# Mutations in a nanobody directed at a Novosphingobium KTSC domain

The nanobody covers a largely helical surface, rich in aromatic side chains and bordered by loops, on a KTSC domain-containing protein from an unclassified Novosphingobium. All structures and outcomes here are computed predictions, not measurements.

Target sequence: MLILGSSAIHAVKYDARSLVLTIWFQHGARGYDYFGVPQWVYDGLINAPSKGTYFNAFIKNQYRVAG

Starting nanobody: QVQLQESGGGLVQAGGSLRLSCAASGRTFSIKATGWFRQAPGKEREFVATIVGGSGVTYYTDSVKGRFTISRDNAKNTVYLQMNSLKPDDTAVYYCAALTIPPLEISDLYGYDYWGQGTQVTVSS

This is the structural model for those sequences.
Amino acid sequence: MLILGSSAIHAVKYDARSLVLTIWFQHGARGYDYFGVPQWVYDGLINAPSKGTYFNAFIKNQYRVAG
Amino acid sequence: QVQLQESGGGLVQAGGSLRLSCAASGRTFSIKATGWFRQAPGKEREFVATIVGGSGVTYYTDSVKGRFTISRDNAKNTVYLQMNSLKPDDTAVYYCAALTIPPLEISDLYGYDYWGQGTQVTVSS
Repeated sequence: MLILGSSAIHAVKYDARSLVLTIWFQHGARGYDYFGVPQWVYDGLINAPSKGTYFNAFIKNQYRVAG
Repeated sequence: QVQLQESGGGLVQAGGSLRLSCAASGRTFSIKATGWFRQAPGKEREFVATIVGGSGVTYYTDSVKGRFTISRDNAKNTVYLQMNSLKPDDTAVYYCAALTIPPLEISDLYGYDYWGQGTQVTVSS
């Protein structure tokens, strides 16, 4: 679990073997699992100046999700 | 939809430098990453470098690390490849490419939807 300094995203976890990205949003109690997320997409998220903007452009509505 | 135009190729002596430009037009908001591939005579097209939109994270093939730098000017919708310390082995047609649907591997040429026409780089000994 990686805590982010982001106003939109509290924490993330990435499993590179299964390609599962779990996101805990700010003020949300549960994590959301995004499936089939490539490593380079995850790398972009953790290095983006705005994690929320990156999430909206690269992850939101791009991958199957369960929460 | 998306059009890509390369420029900046040419003839240069070994040890020299060139800067390639890739100007994007059309539906550029859909582009997730822009990069460069190259094809030498008699060889397959190979990955050189890519820069990811939004984050600015960069990826390079091993043979160009430390010599080539990819960068982006968002205001101009233009990606640059600064090529330093050029070697004869760098001689190739360089293609700009853009992807809109993230492939599993950013170096996978089949993951790129849009391609420029290519620009020749020739490095003499």

Numbering is sequential along each chain and follows no antibody scheme. Initially, the binder's CDR2 loop lies across target Trp40, Tyr54 and Phe58, while CDR3 gathers around Trp40. Every mutation is made in the incumbent, the best binder so far.

## p.Gly54Leu/p.Leu99Met

Gly54 grazes target Ala48, Pro49 and Tyr54, and Leu99 rests against target Trp40. The mutant is predicted to bind more tightly and becomes the incumbent. Leu54 meets target Thr53, Tyr54 and Phe58, while Met99 stays on Trp40. The added hydrophobic burial may outweigh losses elsewhere, including binder Lys32's hydrogen bond to the target Ala57 backbone, although neither mutation is tested alone.

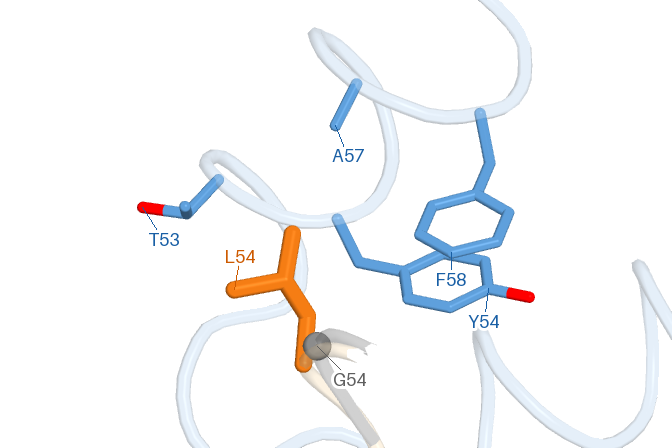
Close-up of p.Gly54Leu (old residue gray, new orange) with target Thr53, Tyr54, Ala57 and Phe58 (blue). The close-ups each come from a single predicted structure, whose polar contacts are dashed; a bond that most other predictions lack is treated as absent in the text.

## p.Ser55Tyr/p.Tyr59Trp

Ser55 sits against target Gly44, Ala48 and Tyr54; Tyr59 contacts target Trp40 and hydrogen-bonds to Asp43. Predicted binding deteriorates sharply versus the incumbent. No reliable pose emerges, but tryptophan lacks tyrosine's hydroxyl, which may contribute.

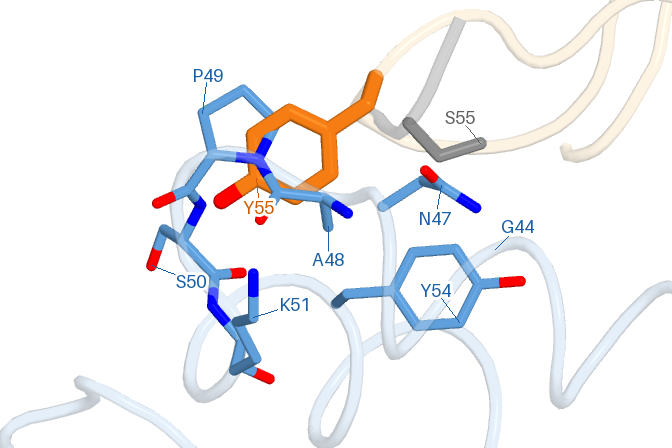
p.Ser55Tyr, overlaid on the earlier pose, near target Gly44, Ala48 and Tyr54.

## p.Lys32Ile/p.Tyr59Val

Lys32, in CDR1, leans on target Phe58, and Tyr59 engages target Trp40 and Asp43. Carrying both mutations, the binder is severely impaired in modelled binding. Its placement is uncertain, possibly because valine offers neither an aromatic ring nor a hydrogen-bonding side chain.

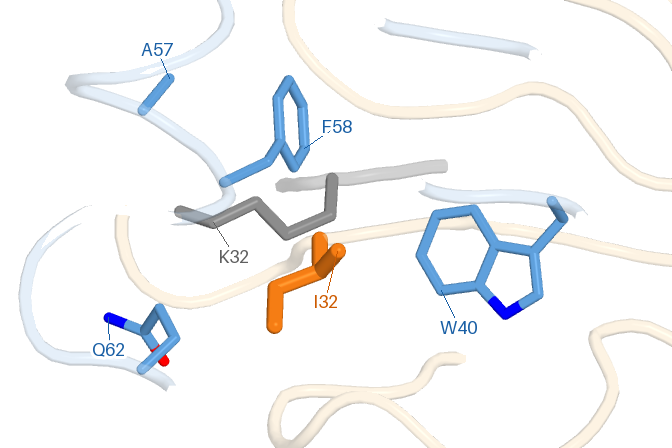
p.Lys32Ile with target Trp40, Ala57, Phe58 and Gln62.

## p.Met99Trp/p.Pro103Met

Met99 touches target Trp40, to which the backbone of binder Pro103 hydrogen-bonds. Predicted affinity stands far below the incumbent's. The complex cannot be modelled reliably; crowding by the new ring and loss of proline's rigidity are both plausible causes.

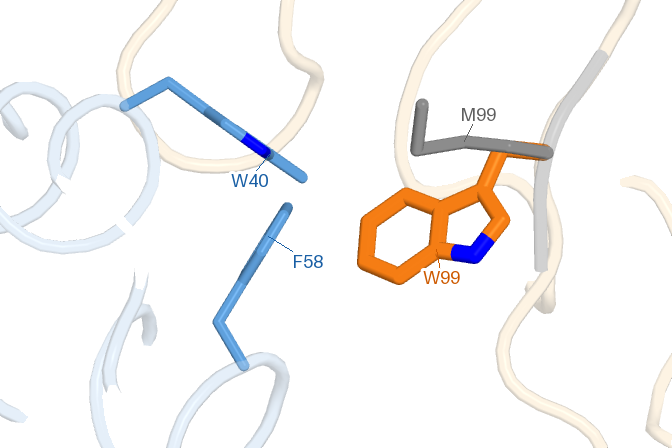
p.Met99Trp, overlaid on the earlier pose, with target Trp40 and Phe58.

## p.Leu54Ile/p.Ile106Val

Leu54 covers target Thr53, Tyr54 and Phe58, and Ile106 in CDR3 contacts target Trp40. This sequence is predicted to bind much more loosely. No dependable pose is found despite the conservative chemistry, suggesting that side-chain shape matters at one or both sites.

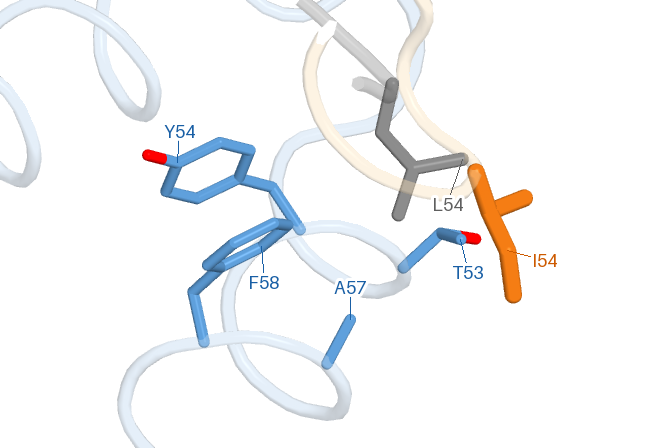
p.Leu54Ile with target Thr53, Tyr54, Ala57 and Phe58.

## p.Ser55Glu/p.Glu105Ser

Ser55 adjoins target Gly44, Ala48 and Tyr54, whereas Glu105 in CDR3 only brushes target Trp40. Computed binding deteriorates greatly. Without a trustworthy pose, the cost of placing a charge against that uncharged patch remains a conjecture.

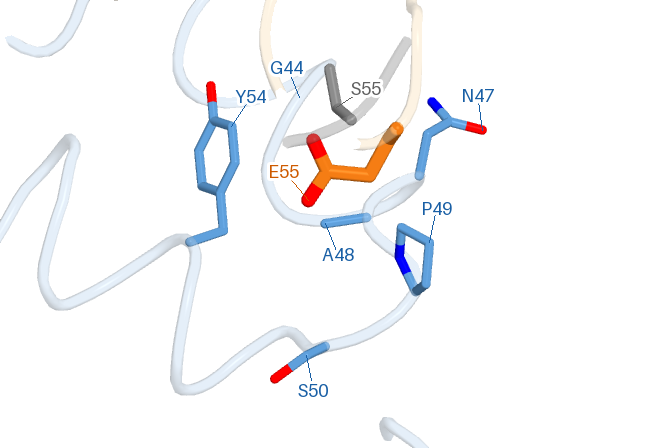
p.Ser55Glu, overlaid on the earlier pose, near target Gly44, Ala48 and Tyr54.

## p.Leu54Lys/p.Ser55Thr

These CDR2 neighbours share target Tyr54, with the leucine also reaching Thr53 and Phe58. With both replaced, the binder is strongly impaired in predicted binding. Lys54 finds no stable partner, and Thr55 retains only target Tyr54. Binder Val57 shifts, and Tyr59 trades its hydrogen bond with target Asp43 for one with the Trp40 backbone. A charge probably suits the leucine's aromatic surroundings poorly.

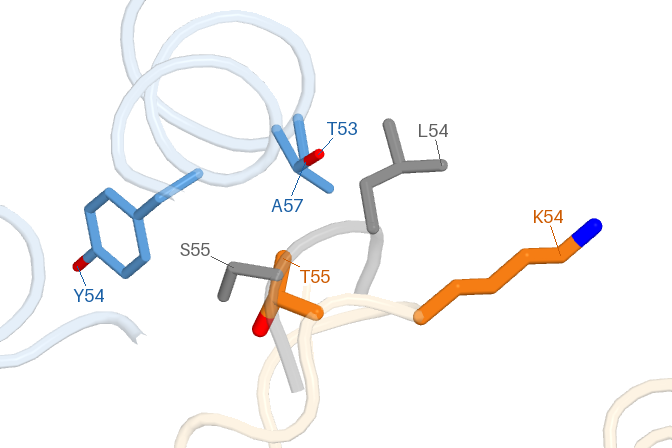
p.Leu54Lys/p.Ser55Thr with target Thr53, Tyr54 and Ala57, the old binder overlaid on the new pose.

## p.Gly53Lys/p.Ser55Phe

Gly53 skims target Tyr54 and Phe58, and Ser55 meets target Gly44, Ala48 and Tyr54. Predicted affinity stands about level with that of the incumbent, which is retained. Lys53 makes no lasting contact, but Phe55 spreads over target Ala48, Pro49, Thr53 and Tyr54, so a large ring can evidently fit. Gains and losses may cancel: among other shifts, binder Lys32 recovers its hydrogen bond while Tyr59 loses its own.

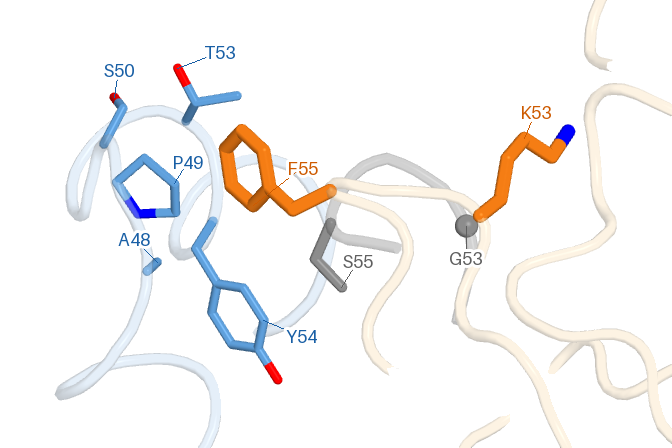
p.Gly53Lys/p.Ser55Phe with target Ala48, Pro49, Thr53 and Tyr54, the old binder overlaid on the new pose.

## p.Gly53Asn/p.Gly56Asp

In CDR2, Gly53 lightly touches target Tyr54 and Phe58, and Gly56 has no consistent partner. Predicted binding improves, and this mutant becomes the incumbent. Both new residues remain peripheral, though binder Pro102 regains target Val41. Direct contacts explain little; replacing flexible glycines may steady the loop.

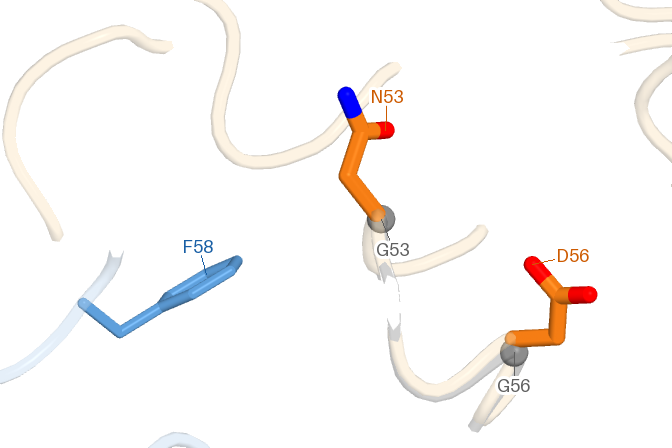
p.Gly53Asn/p.Gly56Asp with target Phe58.

## p.Leu54Gly/p.Asp56Gly

Leu54 lies on target Thr53, Tyr54 and Phe58, while Asp56 holds no regular contact. With both starting glycines restored, the binder is heavily impaired in modelled binding. Gly54 merely grazes target Ala48, Pro49 and Tyr54. Lost packing, greater loop flexibility or both could be responsible.

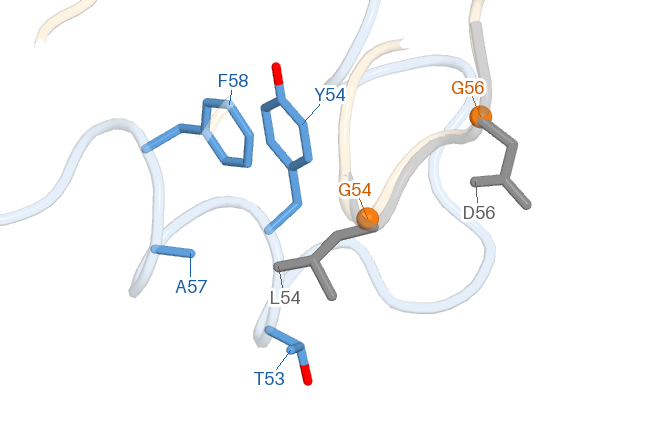
p.Leu54Gly/p.Asp56Gly with target Thr53, Tyr54, Ala57 and Phe58.

## p.Leu54Thr/p.Ile106Val

Leu54 spans target Thr53, Tyr54 and Phe58, and Ile106 abuts target Trp40. Expected affinity falls far below the incumbent's. Thr54 makes only glancing contacts, Val106 keeps target Trp40, and binder Leu104 leaves target Pro38. Threonine seems too short and polar to replace leucine, although the valine may share responsibility.

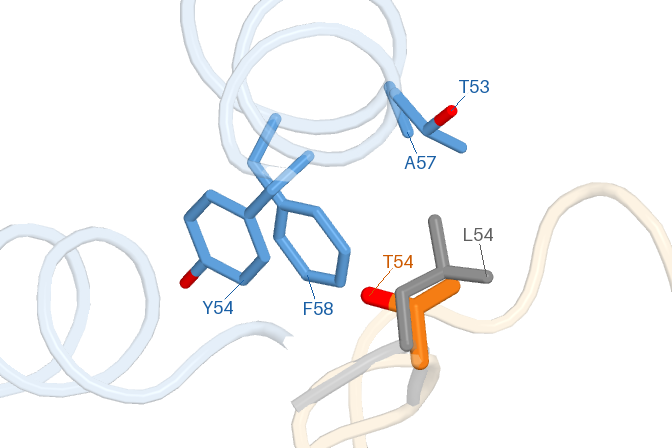
p.Leu54Thr with target Thr53, Tyr54, Ala57 and Phe58.

## p.Asn53Phe/p.Leu54Phe

Asn53 brushes target Tyr54 and Phe58, which binder Leu54 contacts closely. The sequence with two new phenylalanines is predicted to bind more loosely. Phe53 stays marginal, while Phe54 touches target Thr53, Ala57 and Phe58 but misses Tyr54. Binder Pro102 also loses target Val41. A flat ring may follow this surface less well than leucine does.

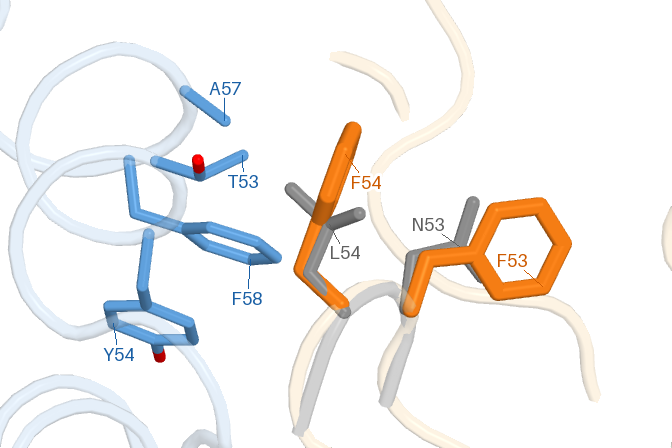
p.Asn53Phe/p.Leu54Phe with target Thr53, Tyr54, Ala57 and Phe58.

## p.Leu54Lys/p.Pro102Phe

Leu54 occupies its patch beside target Phe58, and Pro102 in CDR3 rests on target Trp40 and Val41. Computed binding deteriorates steeply. Phe102 adds target Phe58 and Gln62, but Lys54 keeps only Phe58. The lysine is the likelier culprit, since it gives up target Thr53 and Tyr54.

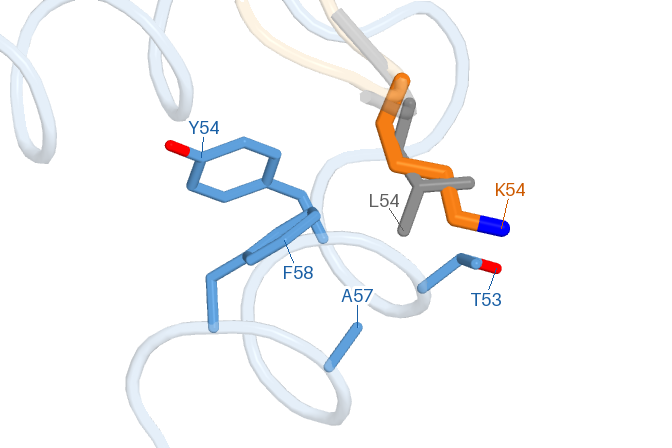
p.Leu54Lys with target Thr53, Tyr54, Ala57 and Phe58.

## p.Pro102Ile/p.Leu104Arg

Pro102 contacts target Trp40 and Val41, and Leu104 lies against target Pro38. Carrying this pair, the binder is improved in predicted binding and becomes the incumbent. Ile102 bridges target Trp40, Phe58 and Gln62, and Arg104 forms a backbone hydrogen bond with target Trp40. Either change may help, and no salt bridge points to a role for the arginine's charge.

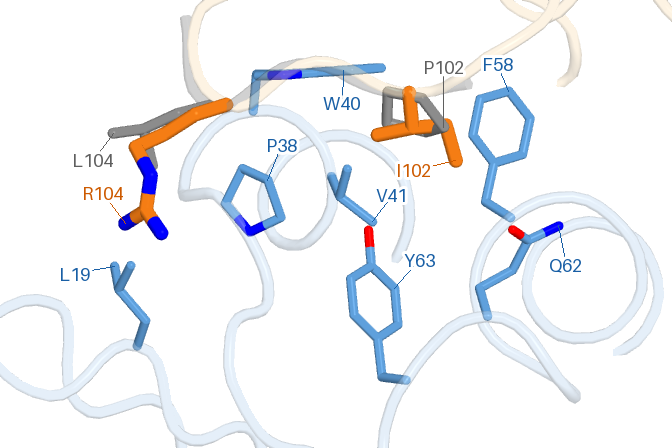
p.Pro102Ile/p.Leu104Arg with target Pro38, Trp40, Val41, Phe58 and Gln62.

## p.Asn53Ala/p.Ser107Asp

Asn53 scarcely reaches target Tyr54 and Phe58, and Ser107 in CDR3 has no persistent contact. Predicted affinity stands far below the incumbent's. Ala53 settles against target Phe58 and Asp107 remains unengaged, so contacts do not explain the drop. Altered loop conformation or the added charge might.

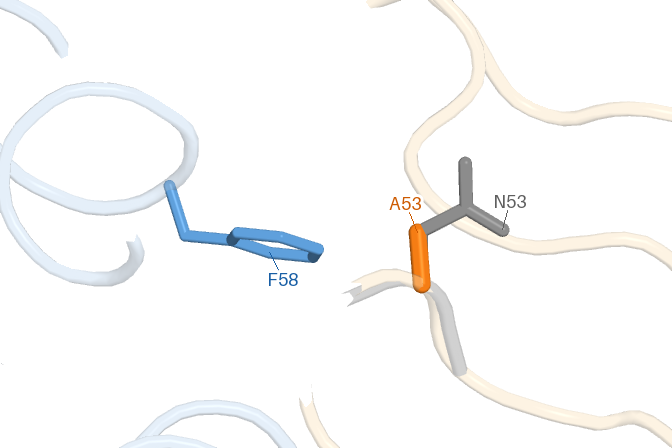
p.Asn53Ala with target Phe58.

## p.Ile102Ser/p.Ile106Leu

Both isoleucines touch target Trp40, and Ile102 also reaches target Phe58 and Gln62. The mutant is predicted to bind more loosely. Ser102 and Leu106 contact only target Trp40, which loses its packing with binder Pro103 and its hydrogen bond with Arg104. A new hydrogen bond from binder Lys32 to target Gln62 apparently fails to offset the thinner CDR3 coverage.

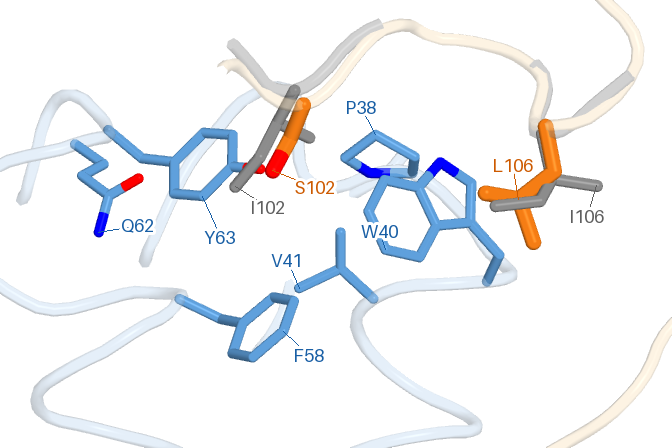
p.Ile102Ser/p.Ile106Leu with target Trp40, Phe58 and Gln62.

## p.Gly53Asn/p.Gly54Leu/p.Gly56Asp/p.Leu99Met/p.Pro102Ile/p.Leu104Arg

The best design overall combines these mutations. It is predicted to bind far better than the starting nanobody, and its interface is modelled with confidence.

Final sequence: QVQLQESGGGLVQAGGSLRLSCAASGRTFSIKATGWFRQAPGKEREFVATIVNLSDVTYYTDSVKGRFTISRDNAKNTVYLQMNSLKPDDTAVYYCAAMTIIPREISDLYGYDYWGQGTQVTVSS

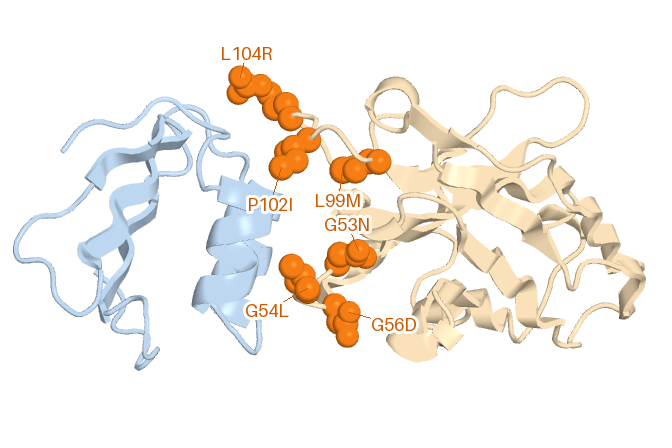
The final complex, with the target pale blue, the binder pale orange and side chains that differ from the start as orange spheres.

## What this target wants from a binder

The predictions favor close hydrophobic coverage of target Trp40, Tyr54 and Phe58. In CDR3, that means nonpolar Met99, Ile102 and Ile106 around the tryptophan, with backbone hydrogen bonds from Pro103 and Arg104. In CDR2, it means Val52 and Leu54 against the aromatic rings, and Tyr59 offering both a ring and a hydrogen bond to target Asp43. Binder Lys32 adds packing on target Phe58 and a hydrogen bond to the Ala57 backbone. Polar Asn53 and Asp56 are favored as a pair over glycines despite little contact, and binder position 55 can accommodate serine or phenylalanine.

Because the mutations come in pairs, individual preferences remain inferences. The predictions disfavor shortening, charging or reshaping binder Leu54, replacing Tyr59, and departing from Ile106. They also argue against a small polar residue at 102, and against combining extra bulk at 99 with the loss of Pro103.